Student: Which surface does this minibinder cover? The target is a chemotaxis phosphatase CheX-like domain-containing protein from Bacillaceae.

Target sequence: MSSQLVTHLLNSTTTAIKSVVPFEVQMEKPTLFRDKDIKTELGVVIGITGDIKGTMYLMTKKHTSSSIAEKMYGVSVEGDMLTSFQGEFGNMISGNISRIIYSEDVEIDITPPTVVEGKVTTNGHKVALKLSASILDIGEMDVILTIH

Starting binder: KKIVELNFDIDPKDAEAVIKAFKEILEAKKKYKKVFVNLSHKGRPKQVYVGSFTREQMNEHLINALVLIGAPDYGDPAELRNELREGALAALQ

Structure prediction before any mutation:
């Protein structure tokens, strides 16, 4: 995979996060993710296919996710509803990635979201990149992008 | 050019409106590579990407979205989810 494709993916992901999250977001510089394990209170796994083959792992604390959901819907979102929200939140972000990156003539598609809790082991990828988002007054959210 | 956005202001408990929306989304999937669906109810919007999902995957995804936008108004998410599944099945037939 070319470094230009990786750059398009990273930029599209940053733009998608800022467009979907209803709070002010500060993004850190991308870093290499060197761990095999992803630990998350509440997370989403979404496959990426097409011109880029990989996986997006979206990771939050439950409090962070529930605060975002409450801003969007005006009510407390907990339990099974929070699980459903987390999946839809991942879909909003990844769907917007696919829309944004399409303008760079990069065609990808995404799988339905899978919500996970606890530890997820990554493998089979050539490189893994981490994007960290600081959501003003709410918490932090990390995105791991593995590229196969 | 290959992207469409569909907009539906839907009460999740209005079965006829839900069925109609599901059918319109299925028709859009035949024509466009990327389909975004903006669902709203009482000013609570939710954007959903349904791209190359199977009909079953799309239906469950849309049902999850409809349950979320109905949550402030309806007290039993599981009951609403089951009602929406019945509507989705009707739309396929």
């Amino acid at each position: 995979m070319s470094s230009q494709l990786v750059t398009h993916l990273l930029n599209s992901t940053t733009t998608a996060i800022k467009s979907v999250v209803p709070f002010e977001v500060q993004m850190e510089k991308p870093t290499l993710f060197r761990d095999k394990d992803i630990k998350t209170e509440l997370g989403v796994v979404i496959g990426i296919t097409g011109d880029i083959k990989g996986t997006m792992y979206l990771m939050t604390k439950k409090h962070t996710s529930s605060s975002i959901a409450e801003k969007m819907y005006g009510v407390s979102v907990e339990g099974d509803m929070l699980t459903s929200f987390q999946g839809e939140f991942g879909n909003m972000i990844s769907g917007n990635i696919s829309r944004i990156i399409y303008s760079e003539d990069v065609e990808i598609d995404i799988t339905p979201p899978t919500v996970v809790e606890g530890k997820v082991t990554t493998n089979g990828h050539k490189v893994a990149l981490k994007l960290s988002a600081s959501i003003l007054d709410i918490g932090e959210m990390d995105v791991i992008l593995t590229i196969h | 050019k290959k992207i469409v956005e569909l907009n539906f202001d839907i009460d999740p408990k209005d079965a006829e409106a839900v069925i109609k929306a599901f059918k319109e989304i299925l028709e859009a999937k035949k024509k466009y590579k990327k389909v975004f669906v903006n669902l709203s109810h009482k000013g609570r919007p939710k954007q959903v990407y349904v791209g190359s999902f199977t009909r079953e995957q799309m239906n469950e995804h849309l049902i999850n979205a409809l349950v979320l936008i109905g949550a402030p108004d309806y007290g039993d998410p599981a009951e609403l989810r089951n009602e929406l599944r019945e509507g989705a099945l009707a739309a396929l037939q």

Tutor: It covers a helical face carrying the target's M81, F85, E88, N96 and R99, flanked by Y73 and V75 on one side and by the I108–I110 strand and following loop on the other. All structures and outcomes here are computed predictions, untested by experiment.

Student: What does the first step, P72→R in the binder's second helix, do?

Tutor: It is predicted to boost binding, and becomes the template, the best design so far, on which later replacements are made. Arginine rests against the target's V75 as proline did, while binder V67 loses touch with M81. These contacts don't explain the gain.

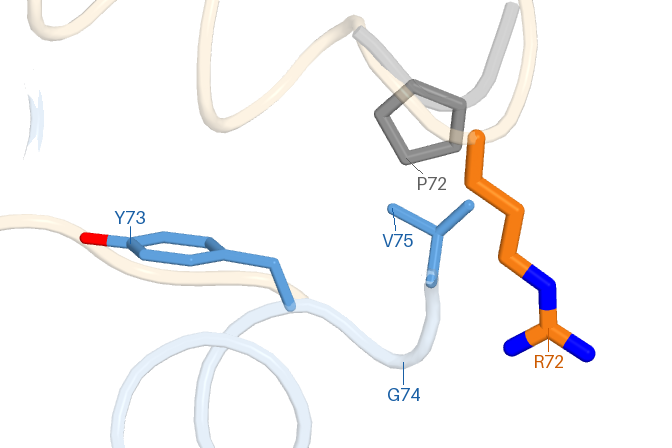
P72→R near the target's Y73, G74 and V75, with the old side chain gray, the new one orange and target residues blue. Only one of the repeated predictions is pictured each time, with dashes for its possible hydrogen bonds; the text goes by what most predictions agree on, which may be fewer bonds.

Student: And K33→F + R44→Q, both in loops?

Tutor: The pair is predicted to destabilize the complex severely, leaving no reliable pose, so the template stands. K33 had a salt bridge with the target's E107, and R44 lay against its Y73. Two positive charges vanish together, and neither loss can be singled out.

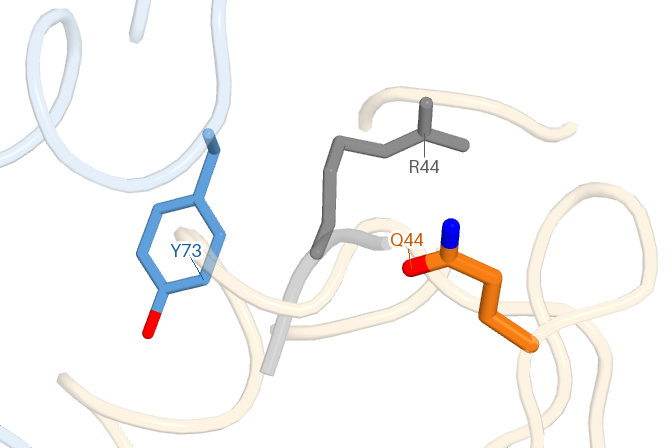
R44→Q beside the target's Y73, with the variant laid onto the earlier design's pose.

Student: What about Y49→L in the third strand?

Tutor: Predicted binding is about the same, and tyrosine stays. Leucine keeps the backbone hydrogen bond to the target's N91 and the packing against G95 and I110, but drops the hydrogen bond to D109. That bond seems dispensable.

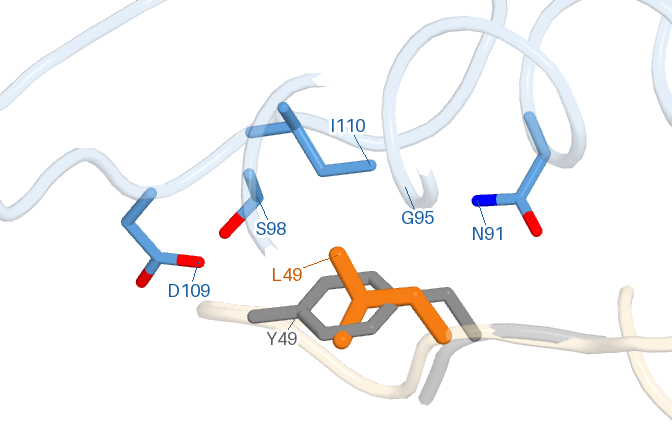
Y49→L with the target's N91, G95, S98, D109 and I110.

Student: How does E5→R in the first strand fare?

Tutor: Expected affinity hardly moves, so it isn't kept. A salt bridge with the target's R99 gives way to two neighboring positive charges. New contacts, from binder S52 to D109 and binder I69 to Y73, may compensate, or the bridge may contribute little.

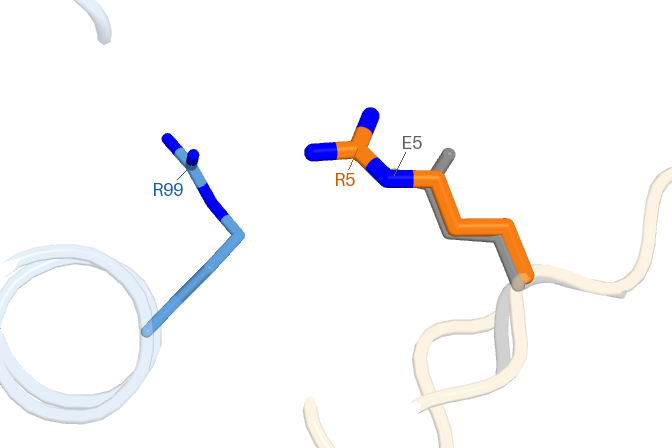
E5→R next to the target's R99.

Student: And F53→E, in the loop after the third strand?

Tutor: The modelled interface deteriorates, and F53 remains. Its ring lies against the target's T111 and P112, whereas glutamate reaches only P112. Binder H61 also loses P113, though it gains a hydrogen bond to N91. A charged group probably covers this proline-rich patch poorly.

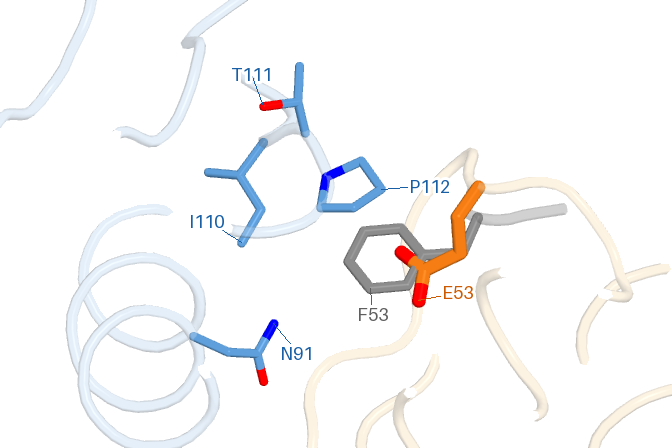
F53→E with the target's N91, I110, T111 and P112.

Student: What happens with K1→L + V67→G, at the N-terminus and in the second helix?

Tutor: Together they are expected to enhance affinity, and both enter the template. K1 touched the target's Y102 and E107, and V67 grazed M81; neither new residue makes a lasting contact. Binder L68, I69 and A71 now meet V77, Y73 and V75 respectively, while other contacts go, including the K33–E107 bridge. The helix may settle differently, but neither replacement can take the credit alone.

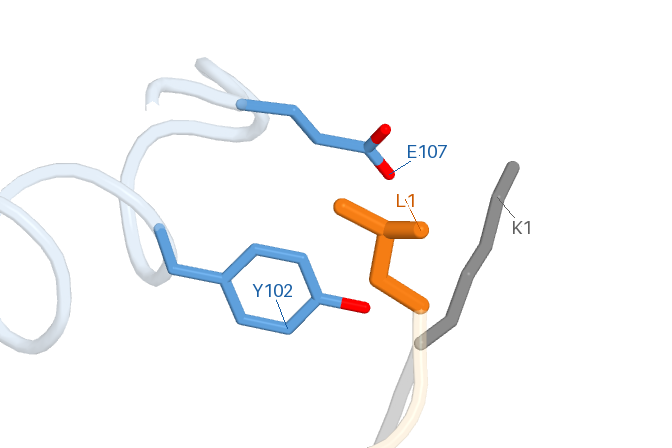
K1→L near the target's Y102 and E107.

Student: What does Q47→R do in the third strand?

Tutor: It is predicted to diminish binding sharply and is dropped. Glutamine hydrogen-bonds to the target's N96 and R99; arginine loses both bonds and only brushes M92. A long, positive side chain is plausibly unwelcome beside R99.

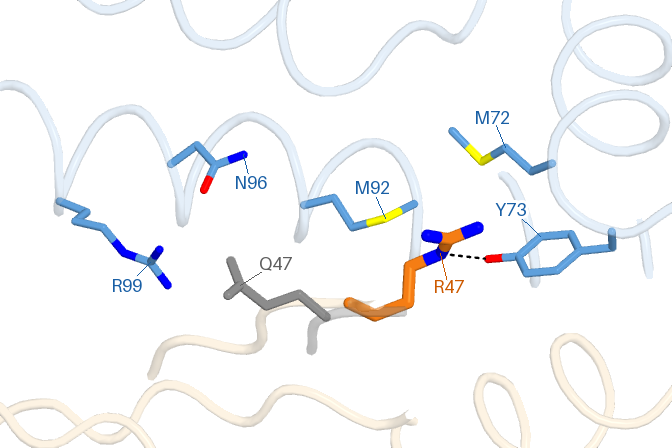
Q47→R with the target's M72, Y73, M92, N96 and R99.

Student: And Q47→L?

Tutor: This is expected to hurt, though less, so glutamine stays. Leucine makes only glancing contacts, including with the target's N96 and R99, and its side chain cannot hydrogen-bond. Losing those bonds appears costly even without an added charge.

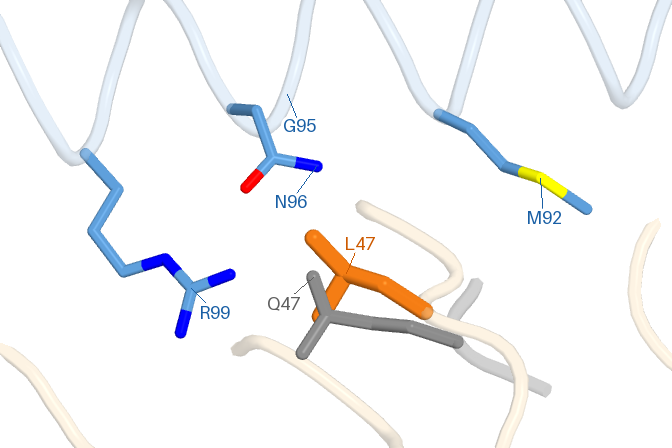
Q47→L with the target's M92, G95, N96 and R99.

Student: What about Q47→N + Y49→R?

Tutor: The pair is expected to reduce affinity and isn't adopted. Asparagine, one carbon shorter than glutamine, only skims the target's N96 and R99. R49 keeps the packing on G95 and I110 and forms a salt bridge with D109, but loses the backbone bond to N91. Either replacement could be responsible.

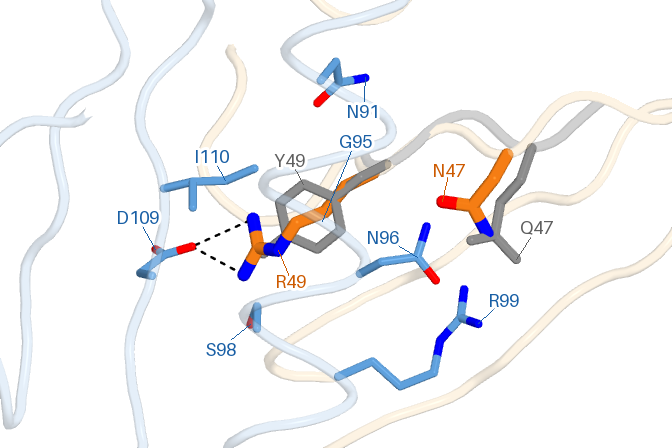
Y49→R + Q47→N with the target's N91, G95, N96, R99, D109 and I110.

Student: And F53→L + L68→F, in the loop and the second helix?

Tutor: They are predicted to destabilize the complex, so the template holds. L53 keeps the target's P112 but loses T111, as glutamate did. F68 touches the same Y73, V77, M81 and F85 as leucine. Binder R81 also loses a salt bridge with the target's D80. The smaller residue at 53 is a suspect, but this step doesn't isolate it.

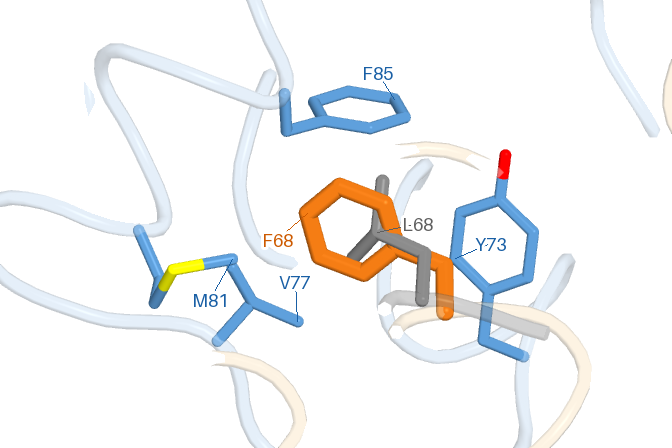
L68→F among the target's Y73, V77, M81 and F85.

Student: How about L68→Q?

Tutor: The modelled interface deteriorates greatly, and leucine stays. Glutamine hydrogen-bonds to the target's Y73 and still touches F85, but lets go of V77 and M81. Binder N64 also loses its bond to E88. The new hydrogen bond apparently cannot repay the lost hydrophobic packing.

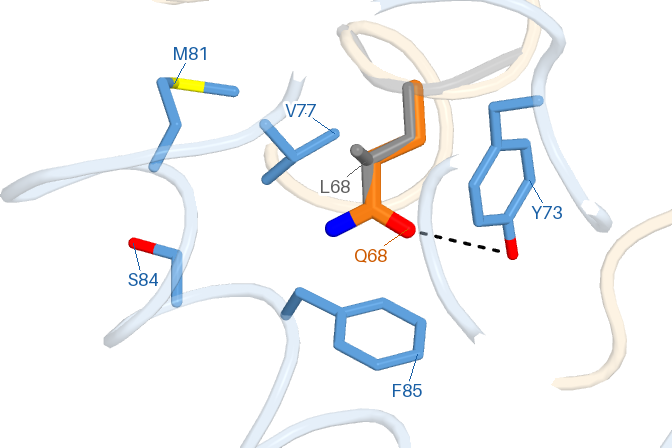
L68→Q with the target's Y73, V77, M81, S84 and F85.

Student: And L68→E?

Tutor: It is expected to hurt badly too, and is discarded. Glutamate makes the same bond to the target's Y73 and loses the same V77 and M81 contacts. Since the neutral amide and the acid fare alike, polarity in this oily patch is the likely trouble.

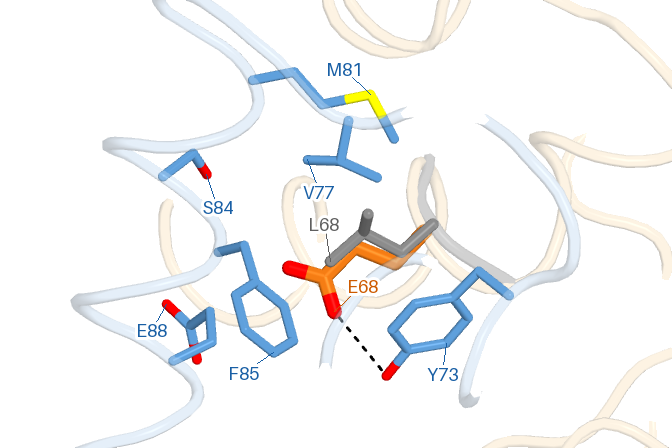
L68→E with the target's Y73, V77, M81, S84, F85 and E88.

Student: What does H61→R do in the second helix?

Tutor: It is predicted to boost binding greatly and joins the template. Histidine's hydrogen bond to the target's E88 becomes a salt bridge, and contact with P113 survives. Arginine's dependable positive charge probably suits that carboxylate better than a mostly neutral histidine. Nearby packing shifts too, with binder L68 trading V77 for E88 and R72 regaining V75.

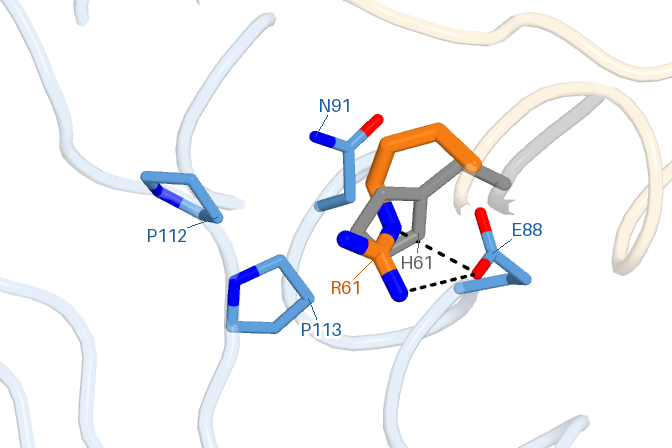
H61→R with the target's E88, N91, P112 and P113.

Student: And R72→K?

Tutor: Predicted binding is essentially unchanged, so arginine remains. Lysine only brushes the target's Y73, G74 and V75, which suggests that close packing on V75 matters little here.

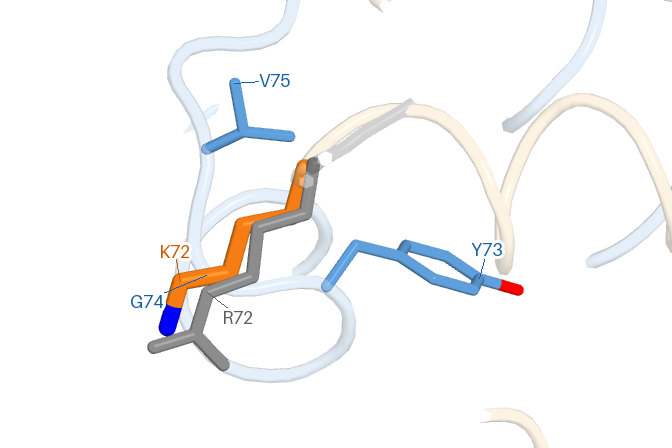
R72→K near the target's Y73, G74 and V75.

Student: What about Q47→D?

Tutor: It is expected to reduce affinity steeply and isn't kept. Aspartate holds the hydrogen bond to the target's N96 but loses R99, despite their opposite charges, and binder K46 loses its bond to the backbone of M72. Aspartate may be too short to serve both N96 and R99.

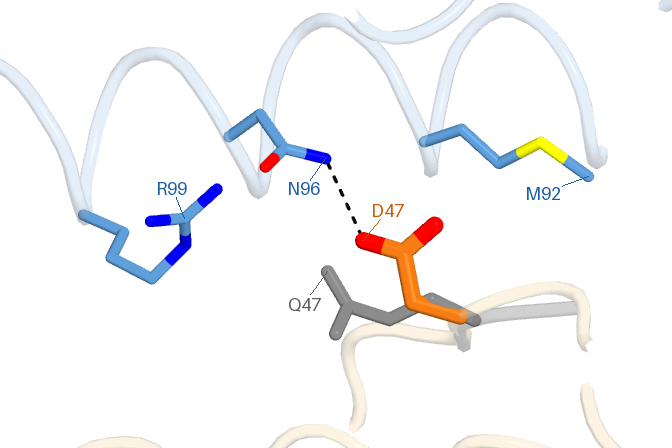
Q47→D with the target's M92, N96 and R99.

Student: And S52→H, in the loop beside F53?

Tutor: The modelled interface is about as good as before, and serine stays. A hydrogen bond to the target's D109 becomes a packing contact. As with Y49→L, giving up one bond to D109 seems to cost little.

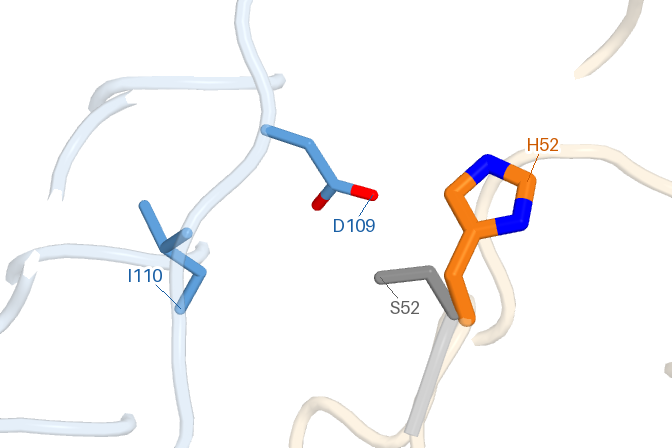
S52→H near the target's D109 and I110.

Student: Which design comes out best overall?

Tutor: The one with K1→L + H61→R + V67→G + P72→R. It is predicted to bind far better than the start, with a confidently modelled interface.

Final binder: LKIVELNFDIDPKDAEAVIKAFKEILEAKKKYKKVFVNLSHKGRPKQVYVGSFTREQMNERLINALGLIGARDYGDPAELRNELREGALAALQ

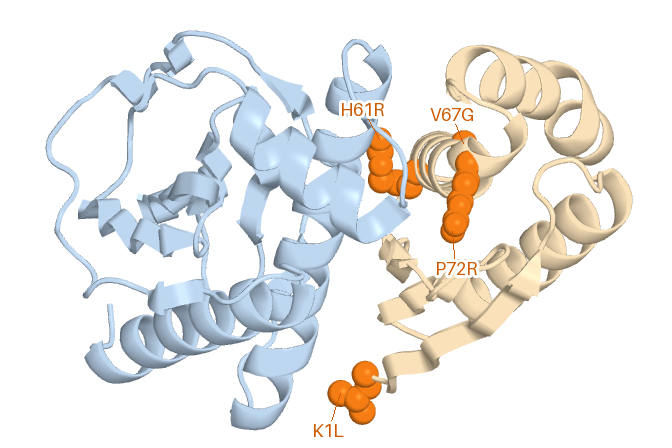
The whole final complex, with the target pale blue, the binder pale orange and side chains that differ from the start as orange spheres.

Student: So what does this target want from a binder?

Tutor: The predictions favor arginine at binder position 61, paired with the target's E88; glutamine at 47, reaching both N96 and R99; leucine at 68, against Y73, M81 and F85; and probably an aromatic ring at 53, over T111 and P112. Position 49 accepts tyrosine or leucine against G95 and I110, and positions 5, 52 and 72 tolerate some change. The predictions argue against glutamine or glutamate at 68, glutamate at 53, arginine, leucine or aspartate at 47, and replacing K33 and R44 together.